Client: The target is a TPR domain-containing protein from the Pseudomonas syringae group.

Target sequence: MRCSACHPTSWALYFAVLQQSAEAFQESLKSQPQDAQNQLQLARLYLQTGDLEPAVAALQRATSLDPGNIEAALAHIELLDRKGQAEQARSLFAGLLERNPGSSILQHALGMWLLNHGQAEFALLSLAKATELAPDNNDYRYDLAVALHSLNELEAAQKQLTQIVQNQPANRKARVLLIQYWKETGQLQNVQILLAELEQQNPDDPVLQQEL

Starting minibinder: METLYDRSARGVRNPEGRPVSPDEADRIVDKVERDAIRLVAGRASGDDPAAEARILRSAVESGILVEEPPDERSGRPGRLRLSPAILLALLPA

A model of the two together, with the target as the first chain:
């Protein structure tokens, strides 16, 4: 709720600065219309503001400039979802996967799309494939762990998070979630071991105050 | 007319990157579909048939599974198939 007694000119200045920044960004992107990445960024901006007709135009230009651009095709899928056209989105995914059979980006995107459409069980299959194709991508592994946990695959979720913590000890997000999942299953020894290791490596980590 | 399933089968490759025979491709597709559907149905249901039916019906309504009607001439019963996007995601690259 806005505070009507707060500085009214402060709100007007805040919105004016935001509008000027967005307009400057848009003008920068428009100054290079032959850059597929700029057209894609324009399309994403228009999708955020709900300006669907310019988004379609920018996506068409991006696709024309770079017909194999997976990110442009994923933005098109987002547009189709906004229009409630899930069948067309699935058809576009099929075409992308046919042309890009080893793409971990597409497998991850399909898995997340399936989650958003209430199909967590099928999403797990695509998310697992994405981690197979890109085993060092801890963001994919994290999303796989969350999906596993949502399906009550508690041990499997913990194994995925443990791999993240082992290969990227600084990953706070994975440590916090792993501790949460271990607490849920009563594995307090594992929590204590991880916290002791963290204390030796980073005694100022806020997670030590939270969990102790 | 060639279906998306026929095109998906033609895309199947062995580990060396070469196409497999049409019969082998068909066997791989059949196995991938059955394994995926069985895994999903069994995992989500916990062996509860009512929960299994609900999960599979939701997937059909969402277009993730496709109902293939019975073939009265051959006597093949009706079956569930993966939509092409899911099938392509699960086939060997």
């Amino acid at each position: 709720m806005r505070c009507s007694a707060c500085h009214p000119t402060s709100w007007a200045l805040y919105f004016a600065v935001l509008q000027q920044s967005a307009e400057a960004f848009q003008e920068s992107l428009k100054s290079q219309p032959q850059d597929a990445q700029n057209q894609l960024q324009l399309a994403r901006l228009y999708l955020q503001t709900g300006d669907l007709e310019p988004a379609v135009a920018a996506l068409q230009r991006a696709t024309s400039l770079d017909p194999g651009n997976i990110e442009a095709a994923l933005a098109h899928i987002e547009l189709l979802d906004r229009k409630g056209q899930a069948e067309q989105a699935r058809s576009l995914f099929a075409g992308l996967l046919e042309r890009n059979p080893g793409s971990s980006i597409l497998q991850h995107a399909l898995g997340m799309w399936l989650l958003n459409h209430g199909q967590a069980e099928f999403a797990l299959l695509s998310l697992a494939k994405a981690t197979e194709l890109a085993p060092d991508n801890n963001d994919y592994r994290y999303d796989l762990a969350v999906a596993l946990h949502s399906l009550n695959e508690l041990e499997a979720a913990q194994k995925q998070l443990t791999q993240i913590v082992q290969n990227q000890p600084a990953n706070r997000k994975a440590r916090v979630l792993l501790i949460q999942y271990w607490k849920e299953t009563g594995q307090l020894q594992n929590v204590q071991i991880l916290l002791a290791e963290l204390e030796q490596q980073n005694p100022d980590d806020p997670v030590l105050q939270q969990e102790l | 007319m060639e279906t998306l399933y026929d095109r998906s089968a033609r895309g199947v490759r062995n580990p060396e990157g070469r196409p497999v025979s049409p019969d082998e491709a068909d066997r791989i597709v059949d196995k991938v579909e059955r394994d995926a559907i069985r895994l999903v149905a069994g995992r989500a249901s916990g062996d509860d048939p009512a929960a299994e039916a609900r999960i599979l019906r939701s997937a059909v309504e969402s277009g993730i599974l496709v109902e293939e009607p019975p073939d009265e001439r051959s006597g093949r019963p009706g079956r569930l198939r993966l939509s092409p996007a899911i099938l392509l995601a699960l086939l060997p690259a």

Consultant: Every structure and every verdict on binding here is a computed prediction, not a measurement.

Client: What does A9L+V40A+L82F do to the binder?

Consultant: It ranks far worse, with no dependable binding pose. Binder Val40, in helix 1, normally rests against target Glu121 and Phe122, and Leu82, in strand 2, also meets Phe122; Ala9 is in a loop without steady contact. Shrinking one Phe122 partner while enlarging another may spoil the fit. The starting design remains the template.

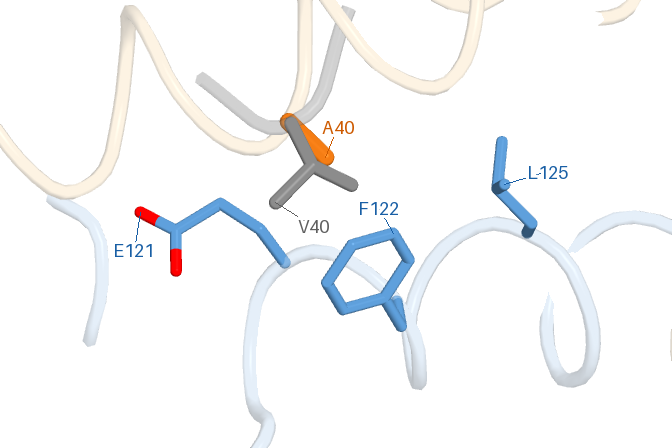
V40A beside target Glu121, Phe122 and Leu125, with the old side chain gray, the new one orange and target residues blue. Each close-up shows one of several predicted models, with close polar atoms joined by dashes; the description keeps to bonds found in a majority of the models.

Client: And L65K+L88M+A89F?

Consultant: This mutant is expected to hurt badly, and its placement is uncertain. Lysine puts a charge on strand 1 where leucine covers target Phe122. In helix 3, Leu88 lies against target Ala94 and Glu98, and Ala89's backbone bonds to Gln107, perhaps leaving little room for a ring.

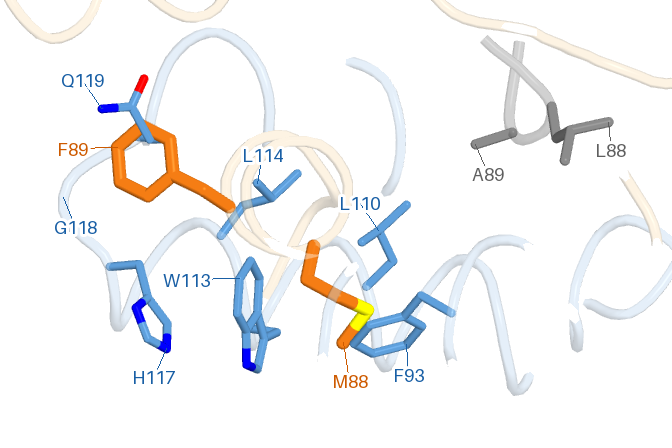
A89F and L88M laid onto the earlier pose, near target Phe93, Leu110, Trp113 and Leu114.

Client: What about S21P+I64V+A85F?

Consultant: It ranks better and becomes the template. In helix 3, Ala85 reaches only target Phe93 and Ala94; phenylalanine adds Arg90, Leu110 and Trp113, plausibly filling a largely hydrophobic pocket. In the loops, Val64 keeps target Gln119 and Phe122 but gives up Leu114, and Pro21 makes no lasting contact. The mutations share the credit.

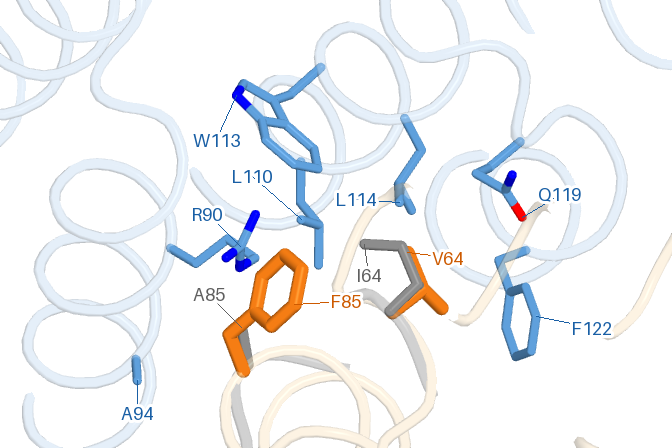
A85F and I64V among target Arg90, Leu110, Trp113, Leu114 and Phe122.

Client: How does A36I+L39I+V40I fare?

Consultant: It is far inferior by the score and cannot be placed reliably. All sit in helix 1, where Ala36 and Leu39 only graze target Leu125. Isoleucines might crowd that face or strain the helix.

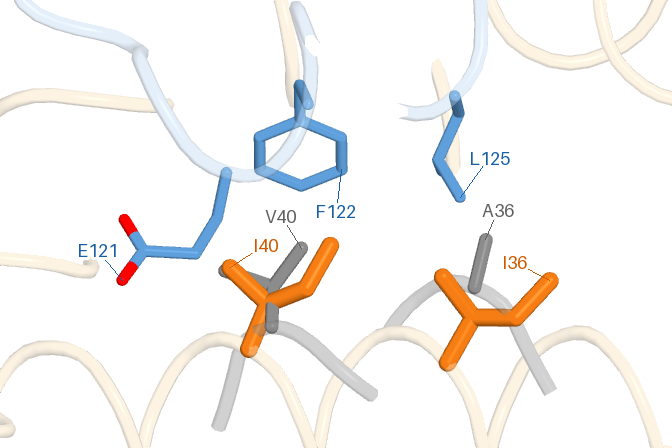
V40I and A36I facing target Glu121, Phe122 and Leu125.

Client: And R7Y+I55V+A93E?

Consultant: This is expected to help, so it is the new template. In the binder's opening loop, Arg7's salt bridge to target Glu98 gives way to a tyrosine that hydrogen-bonds to it and lies against it. Val55, in helix 2, loses a faint touch on Glu121, and Glu93, in the tail, trades packing on Pro101 for a brush with Gly102. The contacts don't clearly explain the gain.

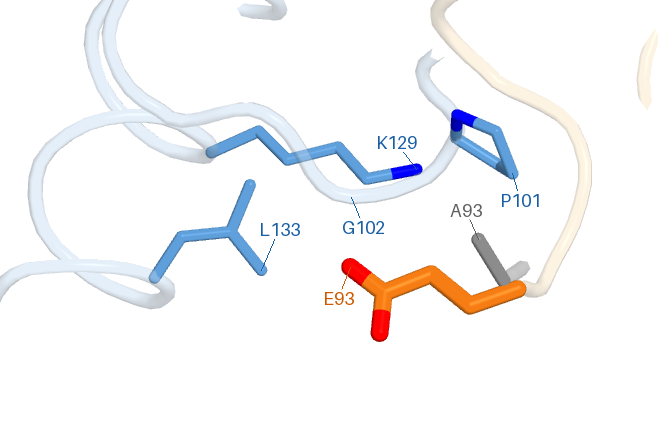
A93E near target Pro101, Gly102 and Lys129.

Client: What happens with V64A+I86A+E93A?

Consultant: It ranks worse and adopts a different pose. Val64 loses target Phe122, and helix 3's Ile86 loses Leu110, Leu114 and Phe122, while Ala93 ends up skimming the region around Glu87. Alanines are probably too short to hold that hydrophobic patch.

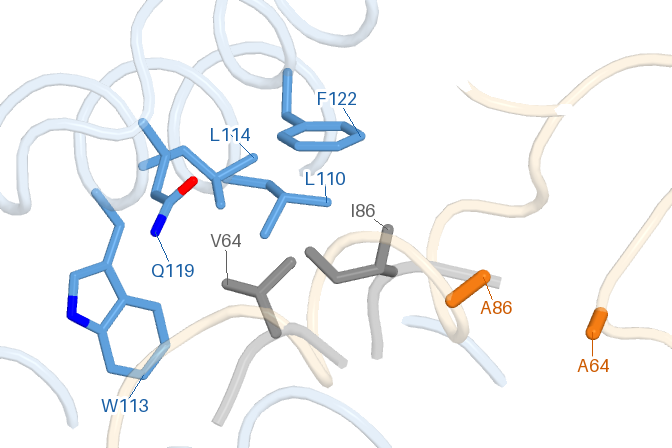
I86A and V64A opposite target Leu110, Leu114 and Phe122.

Client: And V64I alone?

Consultant: Restoring isoleucine is inferior by the score, so valine stays. The larger side chain adds target Leu114 and Gln119 to its Phe122 contact, so lost packing is not the explanation. This loop may simply accommodate valine more comfortably.

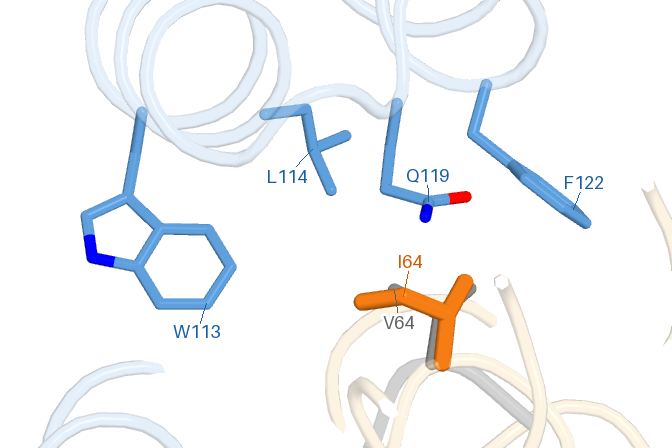
V64I beside target Leu114, Gln119 and Phe122.

Client: What does L91G do?

Consultant: It is expected to hurt greatly, leaving no trustworthy pose. Leu91, just past helix 3, hydrogen-bonds to target Lys129 through its backbone. Glycine could make that bond too, so I suspect its flexibility unsettles the segment.

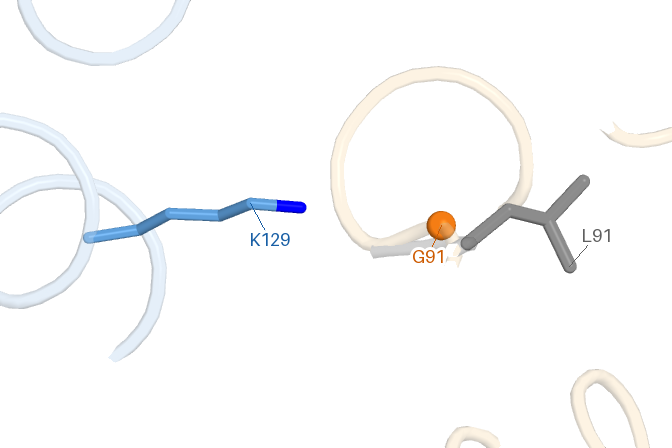
L91G next to target Lys129.

Client: How about V40I+G63A+L90Q?

Consultant: The mutant ranks much worse, without a convincing pose. Glutamine makes helix 3's Leu90, which leans on target Leu125, polar. Alanine may constrain the loop at Gly63, near target Arg90, and Val40 again grows beside Phe122. Any of these could be responsible.

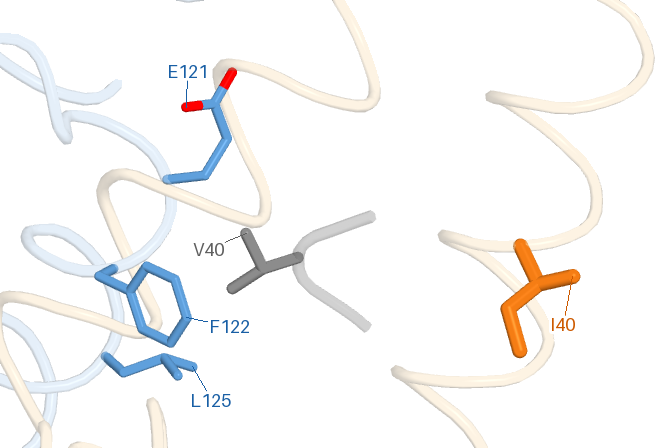
V40I laid onto the earlier pose, by target Glu121, Phe122 and Leu125.

Client: And F85W+L90Y+E93H?

Consultant: By the score, it is inferior. Trp85 meets the same target residues as phenylalanine. Tyr90 keeps Leu125, adds Phe122 and Ser126, and hydrogen-bonds to Phe122's backbone, while His93 settles on Pro101 and Gly102. However, binder Ile86 loses Leu114 and Phe122, suggesting that the bigger rings displace a useful neighbor.

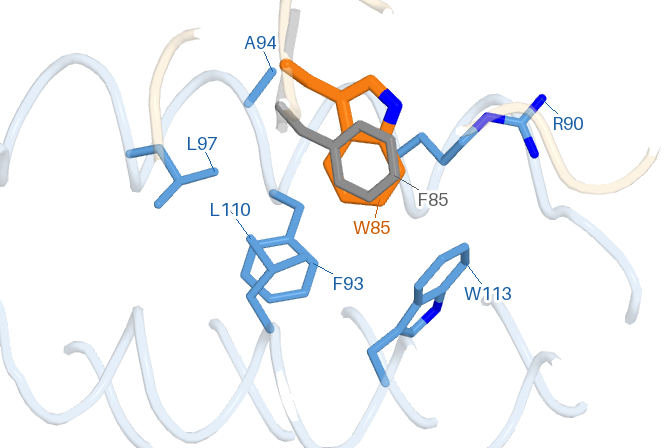
F85W among target Arg90, Phe93, Leu110 and Trp113.

Client: What about F85H+L88Q+L90F?

Consultant: It ranks far worse, and the pose becomes unreliable. Histidine and glutamine make helix 3 more polar where it meets target Phe93, Ala94 and Trp113, probably a poor match. Phenylalanine also adds bulk against Leu125.

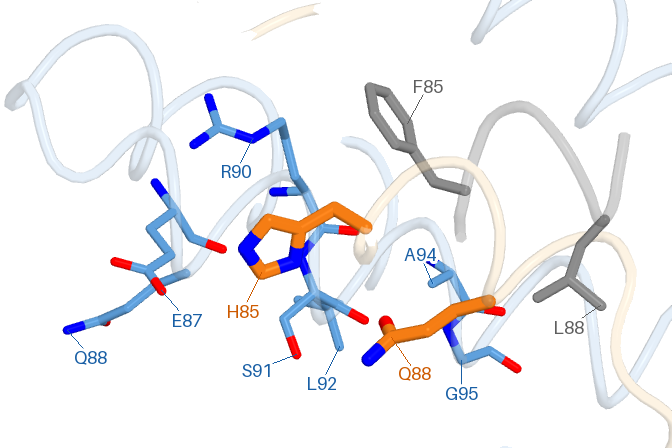
F85H and L88Q laid onto the earlier pose, near target Arg90, Ser91 and Ala94.

Client: And V40A+A89L+E93A?

Consultant: These are expected to hurt severely, with no firm pose emerging. Ala89 sits against target Leu97, its backbone bonded to Gln107 and Lys129, so leucine may not fit. Ala40 offers Phe122 less surface, while Glu93 has little contact to lose.

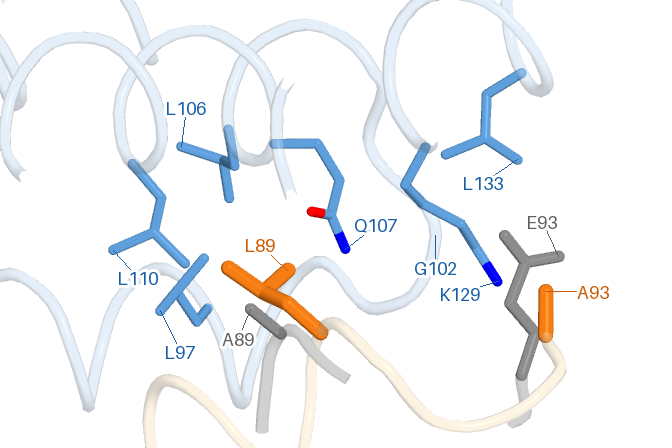
A89L and E93A near target Leu97, Gly102, Gln107 and Lys129.

Client: What does F85R do alone?

Consultant: It is far inferior by the score and has no credible pose. A positive charge replaces the ring nestled against target Phe93, Leu110 and Trp113, close to Arg90. Burying that charge is likely costly, which supports Phe85 as an anchor.

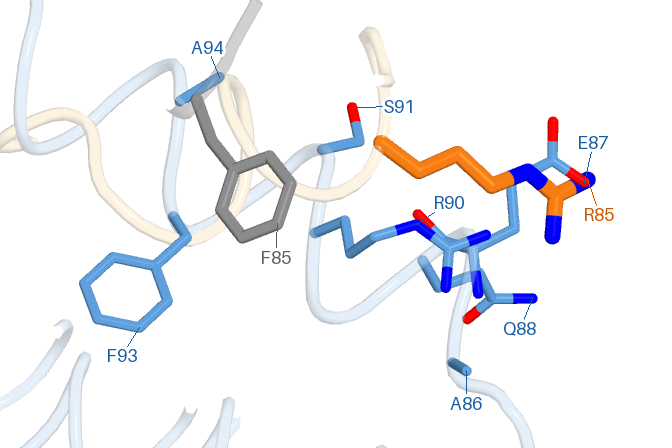
F85R laid onto the earlier pose, near target Glu87, Arg90 and Phe93.

Client: And A59Y?

Consultant: It ranks better and takes over as the template. Ala59, in helix 2, hardly reaches target Gln119 and Phe122, whereas tyrosine packs against both, and binder Phe85 gains Leu114. That apparently outweighs Ser58's lost hydrogen bonds to Gln119, Ser62's lost packing there, and binder Glu2 approaching the like-charged target Glu87.

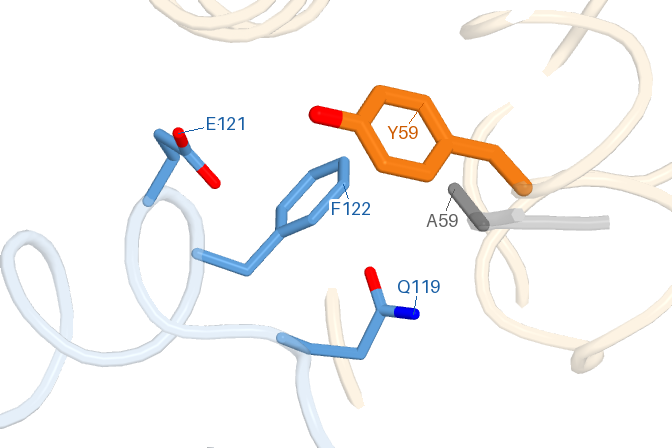
A59Y beside target Gln119, Glu121 and Phe122.

Client: How does P92A fare?

Consultant: It is expected to hurt. Pro92, in the tail, has no steady contact, while alanine meets target Pro101 and bonds to Lys129 through its backbone. Those gains don't explain the drop; proline's rigidity may matter more.

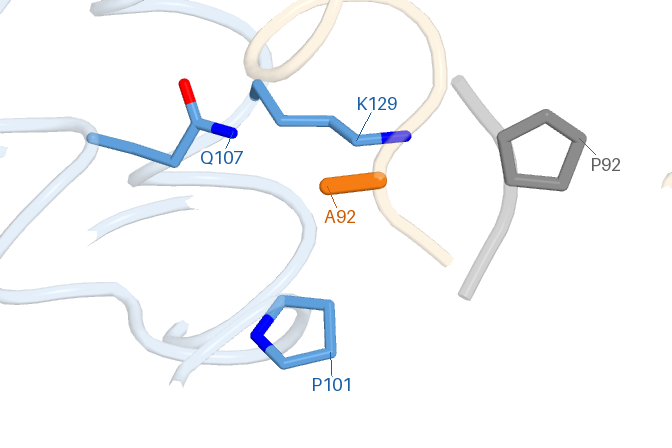
P92A near target Pro101, Gln107 and Lys129.

Client: Which design comes out best overall?

Consultant: The template carrying R7Y+S21P+I55V+A59Y+I64V+A85F+A93E. It ranks far better than the start, with a confidently predicted interface.

Final sequence: METLYDYSARGVRNPEGRPVPPDEADRIVDKVERDAIRLVAGRASGDDPAAEARVLRSYVESGVLVEEPPDERSGRPGRLRLSPFILLALLPE

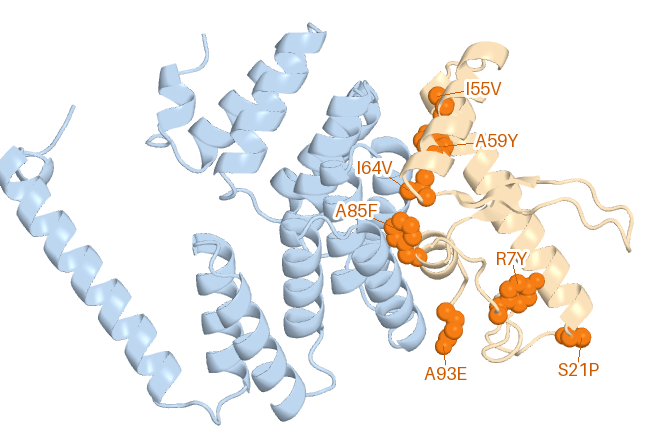
The final complex, with the target pale blue, the binder pale orange and side chains that differ from the start as orange spheres.

Client: So what does this target want from a binder?

Consultant: The predictions favor hydrophobic coverage of its helices. Binder position 85 suits phenylalanine, against target Phe93, Leu110, Trp113 and Leu114. Target Phe122 is surrounded by binder Val40, Tyr59, Val64 and Ile86, with tyrosine preferred over alanine at 59 and valine over isoleucine at 64. Binder Leu88 covers target Ala94, and Leu90 covers Leu125.

Polar contacts complete the modelled interface. Binder Arg43 pairs with target Glu153, Glu2 with Arg90, and Ser62 with Gln119. Target Glu98 bonds to binder Tyr5 in the final model, rather than Tyr7. The backbones of binder Ala89 and Leu91 hold target Lys129.

Avoid arginine at 85, glycine at 91 and alanine at 92, each unfavorable alone. Resizing Val40, enlarging Ala89, shrinking Ile86 or making helix 3's leucines polar also looks risky, though that evidence comes only from combined mutations. Extra contacts do not by themselves mean better predicted binding.